Designing a nanobody against Q9YBD5

The target is the protein with UniProt accession Q9YBD5.

Target sequence: MEGEGLLVRKIRSGVVIDHIPPGRAFTMLKALGLLPPRGYRWRIAVVINAESSKLGRKDILKIEGYKPRQRDLEVLGIIAPGATFNVIEDYKVVEKVKLKLPEESQGVLRCPNPTCITRKEREKAVSKMVLVSQDPPAYRCVYCGTTVMGDEIHDLISP

Starting nanobody, numbered sequentially along the chain: EVQLVESGGGVVQPGGSLRLSCAASGFWFSEGAMSWVRQAPGKGPEWVSSIYSHKGRTMYADSVKGRFTISRDNSKNTLYLQMNSLRPEDTALYYCAKDFHSWLKHDRSSQGTLVTVSS

Computed backbone of the complex, before any changes:
Amino acid sequence: MEGEGLLVRKIRSGVVIDHIPPGRAFTMLKALGLLPPRGYRWRIAVVINAESSKLGRKDILKIEGYKPRQRDLEVLGIIAPGATFNVIEDYKVVEKVKLKLPEESQGVLRCPNPTCITRKEREKAVSKMVLVSQDPPAYRCVYCGTTVMGDEIHDLISP
Amino acid sequence: EVQLVESGGGVVQPGGSLRLSCAASGFWFSEGAMSWVRQAPGKGPEWVSSIYSHKGRTMYADSVKGRFTISRDNSKNTLYLQMNSLRPEDTALYYCAKDFHSWLKHDRSSQGTLVTVSS
Repeated sequence: MEGEGLLVRKIRSGVVIDHIPPGRAFTMLKALGLLPPRGYRWRIAVVINAESSKLGRKDILKIEGYKPRQRDLEVLGIIAPGATFNVIEDYKVVEKVKLKLPEESQGVLRCPNPTCITRKEREKAVSKMVLVSQDPPAYRCVYCGTTVMGDEIHDLISP
Repeated sequence: EVQLVESGGGVVQPGGSLRLSCAASGFWFSEGAMSWVRQAPGKGPEWVSSIYSHKGRTMYADSVKGRFTISRDNSKNTLYLQMNSLRPEDTALYYCAKDFHSWLKHDRSSQGTLVTVSS
């Protein structure tokens, strides 16, 4: 059986994120700070709405030379839990990770409640959001109890 | 560079209506939540309303619920606030802000739009 064909040529080093739910590739780029103008120094390939045996449809993101921070992996897991994160070295996958929703987020997901103590700069409290549901994804603020679910969680990601 | 330009303010009698607009540029408007914030003379900033980027769920301060409606048009990179049944206590400088977390600070790229409600 022939394998899946390549939509974009292989990269020598960097990251390939596969099995992204359709419509989330640009959300990922924005959240990582990789959209123009800041992203222009990386060679980035984005495949939108490709066929996927797993998902029906998917997005794919290839970023040459990109070396993610731990915060970046948390962000990606929030945006596309279940997507496949591949680290590429010398044209080969050297690490493969299934992205997942973090059990808690400190400083990355910010509470949307305007009266939350974490929204008051004088209090210097760092946001802490805890996962309370996997499907649909839902996070709750530990300080005020505000809960956010689904795609709305993506709006809470601090740049 | 992020730019937010508010318009639509003015002087109106109690019970009147105004529609504020916020033209946005320099960022991915459709990928983030947006908020309206107001600041009355001599007072600190007060959050008014927010709208999420996806599906457009809205949130309102108790003081404006039922009178104000936030909306967005992603094709025009524009945020709106429809203000009905205006009251003297709604008098303030109104400005828009990115996401939920910058509402306490007036954006340097934004001047706001003054709404005055007086009899």

Every structure and every effect on binding described here is computed rather than measured.

Trial 1. Does a binder with H to F at position 101, in its CDR3 loop, at least equal the starting design, our first baseline?

Prediction: Yes, it roughly matches it. Like histidine, phenylalanine rests against target R110 and R119, and it also reaches target L156. This extra hydrophobic contact, along with small shifts elsewhere, brings no clear advantage, so H101 stays.

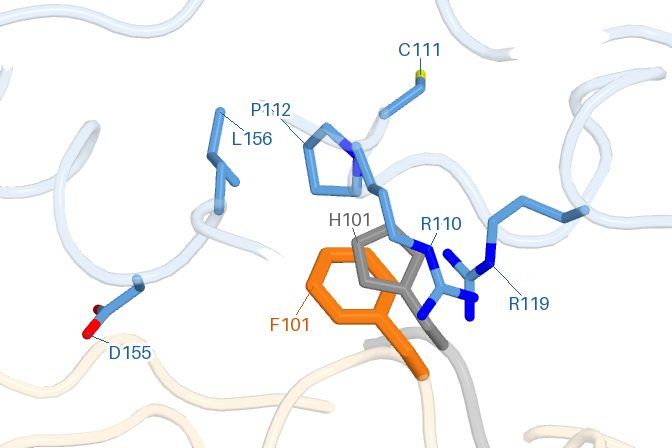
H to F at position 101, with the old side chain gray, the new one orange and target residues, including R110, R119 and L156, blue. Dashes in these pictures mark polar contacts in a single prediction; the text follows the consensus of the predictions, so the two can differ.

Trial 2. Were the binder to carry H to E at position 101, how would it fare against the baseline?

Prediction: Likely far worse. Glutamate might seem a natural partner for target R110 and R119, yet the binder can no longer be placed reliably. The ring lying against those arginines may matter more here than an opposite charge. H101 stays.

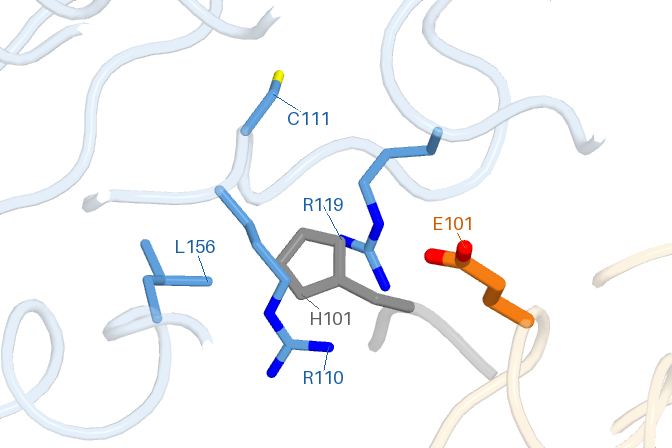
H to E at position 101, with target R110, R119 and L156.

Trial 3. Does Y to R at position 52, in CDR2, reduce the binder's affinity?

Prediction: Yes, sharply. Binder Y52 lies against target E152 and D155, and with arginine no dependable binding arrangement emerges. Although a positive charge looks suited to this acidic helix, a flexible side chain probably cannot reproduce the ring's broad packing surface. Y52 is retained.

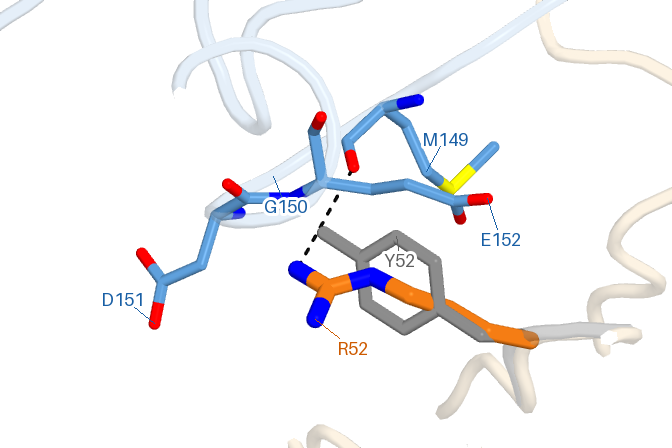
Y to R at position 52, with target D151 and E152 and the old binder overlaid on the new pose.

Trial 4. If H to Y at position 101 were adopted, would it be worth keeping?

Prediction: Yes, binding improves slightly. Tyrosine preserves the packing against target R110 and R119 and adds a hydrogen bond to the backbone of R110. Since phenylalanine only matches histidine, the hydroxyl plausibly supplies the gain, perhaps tempered by binder W103 losing contact with target P114 and R119. Y101 joins the baseline.

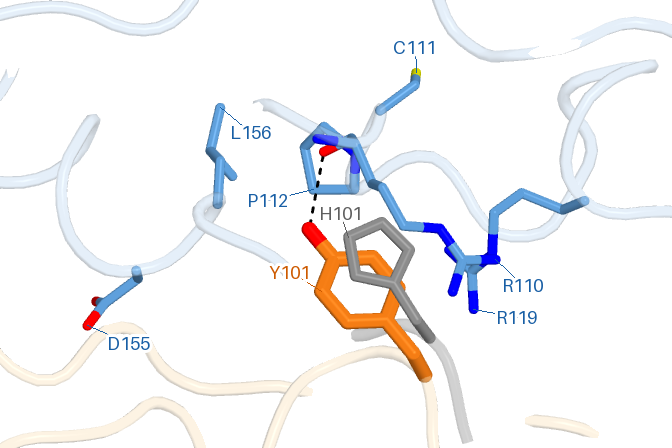
H to Y at position 101, with target R110, R119 and L156.

Trial 5. Is binding better after G to Y at position 26, in CDR1, or not?

Prediction: Not better; about the same. Glycine only grazes target P37, and tyrosine finds no lasting partner. Nearby, binder F27 gains contact with target F26 and P36, and binder W28 with target K30, without a net benefit. The baseline keeps G26.

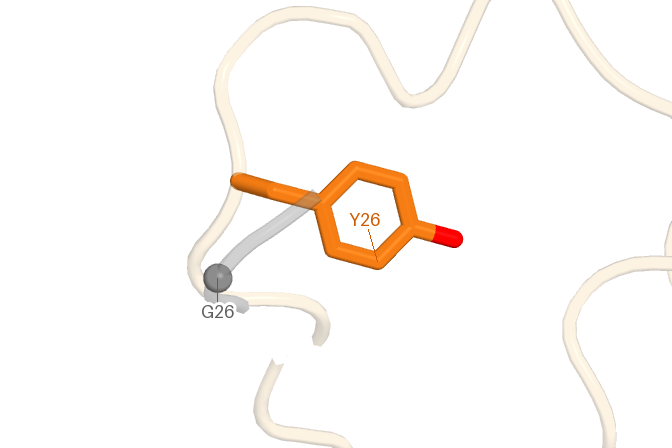
G to Y at position 26, with no target residue near enough to draw.

Trial 6. Does the variant with W to M at position 28, also in CDR1, clear the bar set by the baseline?

Prediction: No, it falls far short. Tryptophan leans on target L35, whereas the methionine variant has no trustworthy placement. Both side chains are hydrophobic, so the size or rigidity of the ring may be what counts. W28 remains.

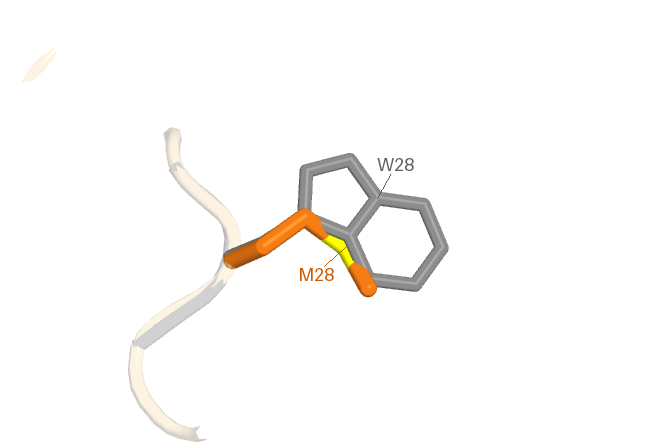
W to M at position 28, with the old binder overlaid on the new pose and no target residue within drawing range.

Trial 7. With G to V at position 32, in CDR1, how would the binder compare with the baseline?

Prediction: Likely better. Glycine hardly reaches target K30 and D155, while valine packs against K30, whose long side chain offers a hydrocarbon surface. The backbone of binder A33 also gains a hydrogen bond to target D155, and binder M59 and Y101 meet target P112 and L156, respectively. Valine may both fill a gap and steady the loop. V32 is carried forward.

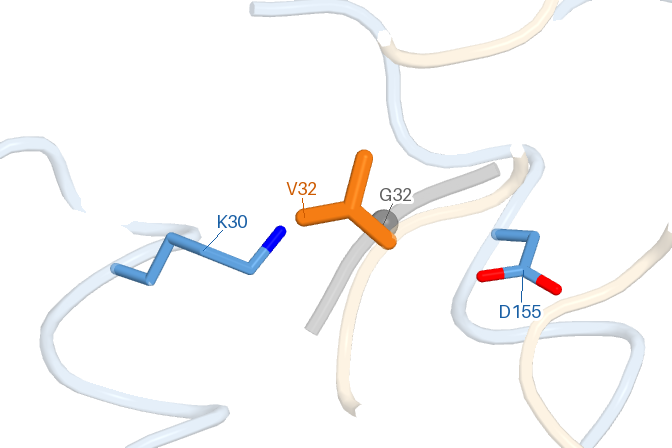
G to V at position 32, with target K30 and D155.

Trial 8. Do R to N at position 57, in CDR2, and L to Q at position 104, in CDR3, together reduce affinity?

Prediction: Yes, greatly. In the baseline, binder R57 forms a salt bridge with target E152 and a hydrogen bond to the backbone of target T147, while binder L104 merely brushes target E121. The variant yields no convincing complex. Shorter, neutral asparagine is the likelier culprit, though the two effects cannot be separated. Neither replacement is kept.

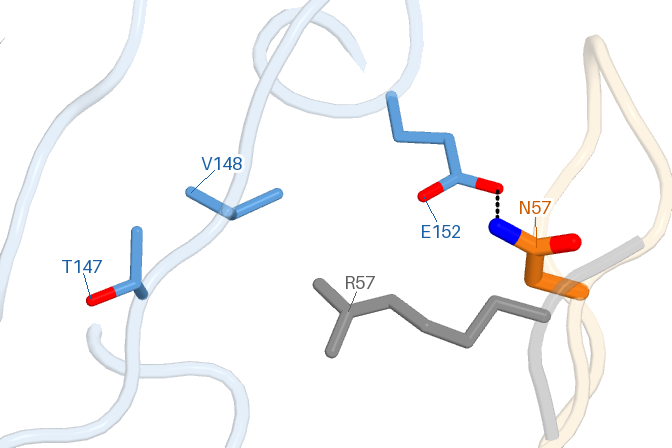
R to N at position 57, with target T147, V148 and E152.

Trial 9. Would W to V at position 28, F to Y at position 100 and L to D at position 104 be worth keeping as a set?

Prediction: No, binding declines steeply, and the binder's placement becomes uncertain. In the baseline's CDR3, F100 sits against target P112 and D155, and its backbone hydrogen bonds to target R119. An added hydroxyl might crowd that spot. However, the set also takes binder W28 away from target L35, and trial 6 suggests that this alone could suffice. The baseline stands.

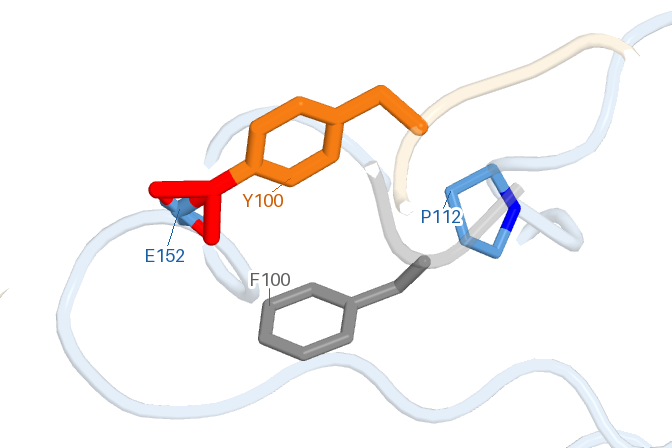
F to Y at position 100, with target P112 and E152 and the old binder overlaid on the new pose.

Trial 10. Is binding better after A to R at position 33, in CDR1, and H to Y at position 54, in CDR2?

Prediction: No, it is far worse. Binder A33 fits against target D155 and bonds to it through the backbone, while binder H54 touches target D151. Arginine may be too bulky for so close an approach, but without a reliable model of the variant, the blame stays unassigned. Both replacements are dropped.

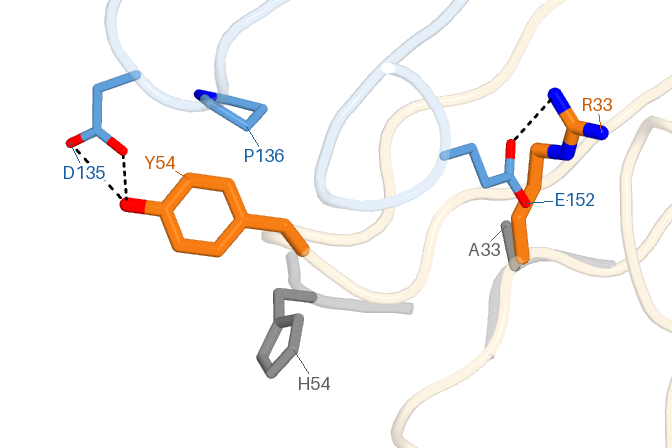
A to R at position 33 and H to Y at position 54, with target D135, P136 and E152 and the old binder overlaid on the new pose.

Trial 11. Is a binder with H to S at position 54, K to S at position 55 and L to E at position 104 at least as good as the baseline?

Prediction: Yes, and it surpasses it. In CDR2, S54 largely gives up histidine's contact with target D151. Binder S55 touches and hydrogen bonds to target E152, whereas lysine has no stable partner, and binder R57 loses its packing against E152 but keeps the salt bridge. In CDR3, E104 trades leucine's glancing contact with target E121 for salt bridges to target R110 and R119. Both new polar pairings suit their surroundings, although no single replacement can claim the gain. All three enter the baseline.

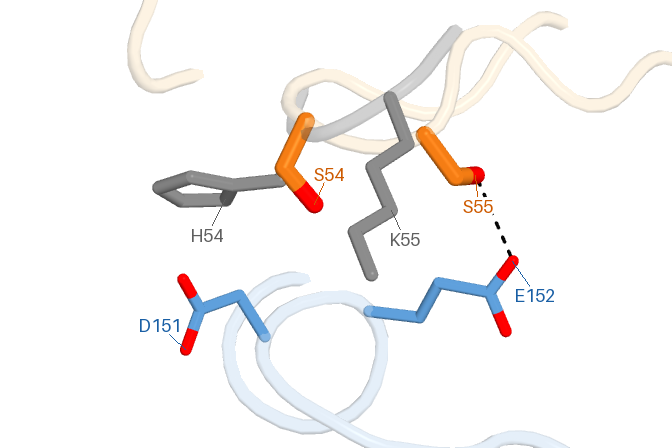
H to S at position 54 and K to S at position 55, with target D151 and E152.

Trial 12. Were the binder to carry A to H at position 33, S to H at position 53 and E to Y at position 104, how would it fare?

Prediction: Likely far worse than the baseline, with no credible binding arrangement. Binder A33 and S53 both hydrogen bond to target D155, and histidine rings may not fit around it. Tyrosine also lacks the charge that pairs binder E104 with target R110 and R119. Any of these changes could contribute, and none is kept.

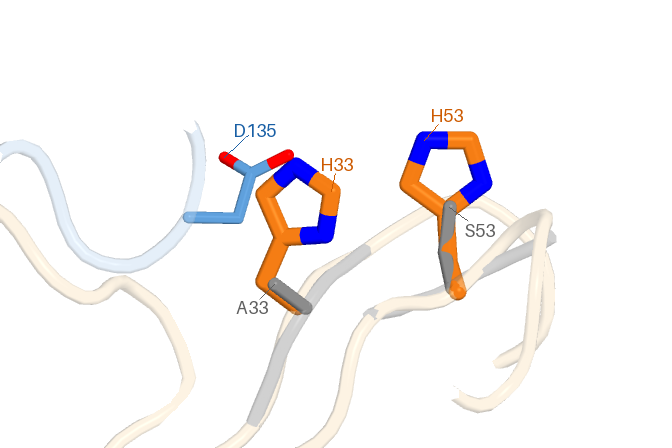
A to H at position 33 and S to H at position 53, with target D135 and the old binder overlaid on the new pose.

Trial 13. Does Y to T at position 101 reduce the binder's affinity?

Prediction: Yes, by a wide margin. In this baseline, tyrosine lies against target R110, R119 and L156 and hydrogen bonds to the backbones of R110 and L156. Threonine, probably too short to span them, offers only a bond from its backbone to R119. Binder A33, Y52 and R57 also lose contacts, and gains such as a salt bridge from binder D99 to target R110 do not compensate. Y101 stays.

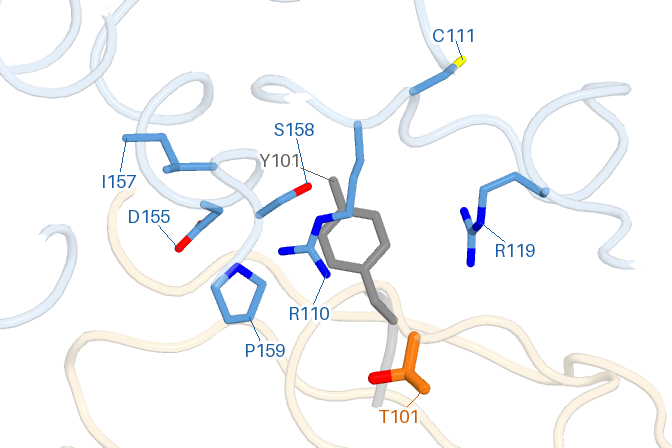
Y to T at position 101, with target R110, R119 and D155.

Trial 14. If Y to P at position 101 were adopted, would it be worth keeping?

Prediction: No, binding declines heavily. Proline likewise exchanges tyrosine's contacts for a backbone hydrogen bond to target R119. Binder S54 gains bonds to the backbones of target D151 and E152, but binder A33 and R57 lose theirs to target D155 and T147, and binder Y52 leaves target V148. The aromatic ring seems to help seat the wider interface, and Y101 is retained.

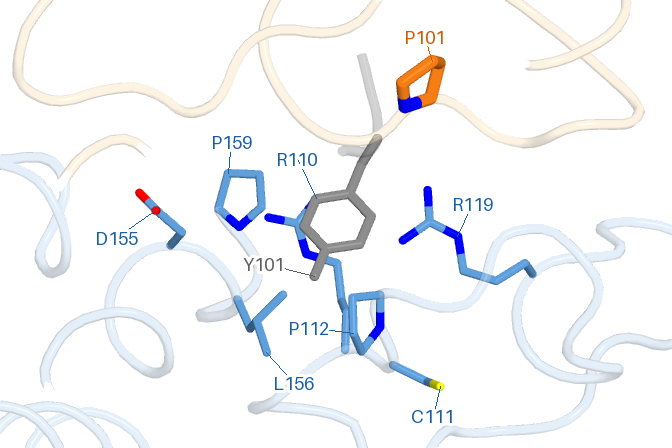
Y to P at position 101, with target R110, R119 and L156.

The best design is the one from trial 11, predicted to bind far better than the start. It carries the new residues V32, S54, S55, Y101 and E104.

Final sequence: EVQLVESGGGVVQPGGSLRLSCAASGFWFSEVAMSWVRQAPGKGPEWVSSIYSSSGRTMYADSVKGRFTISRDNSKNTLYLQMNSLRPEDTALYYCAKDFYSWEKHDRSSQGTLVTVSS

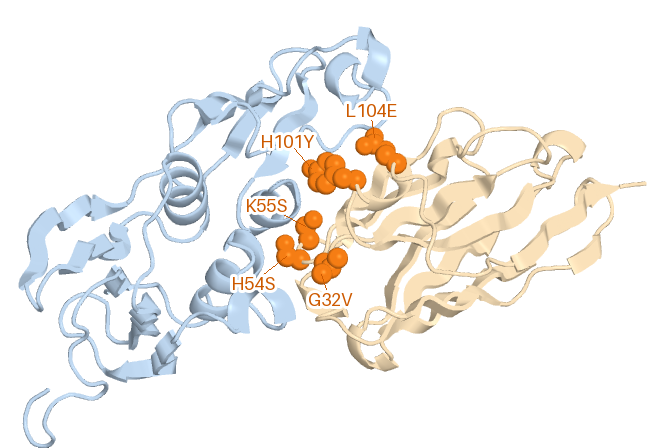
The whole final complex, with the target pale blue, the binder pale orange and side chains that differ from the start as orange spheres.

The predictions favor a binder that engages two differently charged patches. Around target R110 and R119, they favor an aromatic ring at binder position 101, with tyrosine slightly ahead, and the best design places its negative charge at position 104. Binder F100, M59 and W47 cover the neighboring target prolines, P112 and P114.

Along the acidic helix bearing target E152 and D155, the favored binder has small residues at 33 and 53, tyrosine at 52, serines at 54 and 55 and arginine at 57, though most of these are tested only in combination. Valine is preferred to glycine at 32, and tryptophan to methionine at 28, even though neither is among the main contacts of the final model.

The predictions argue against glutamate, threonine or proline at 101, arginine at 52 and, more tentatively, bulky side chains around target D155. On this target, an opposite charge appears to be a poor trade for a well-seated ring.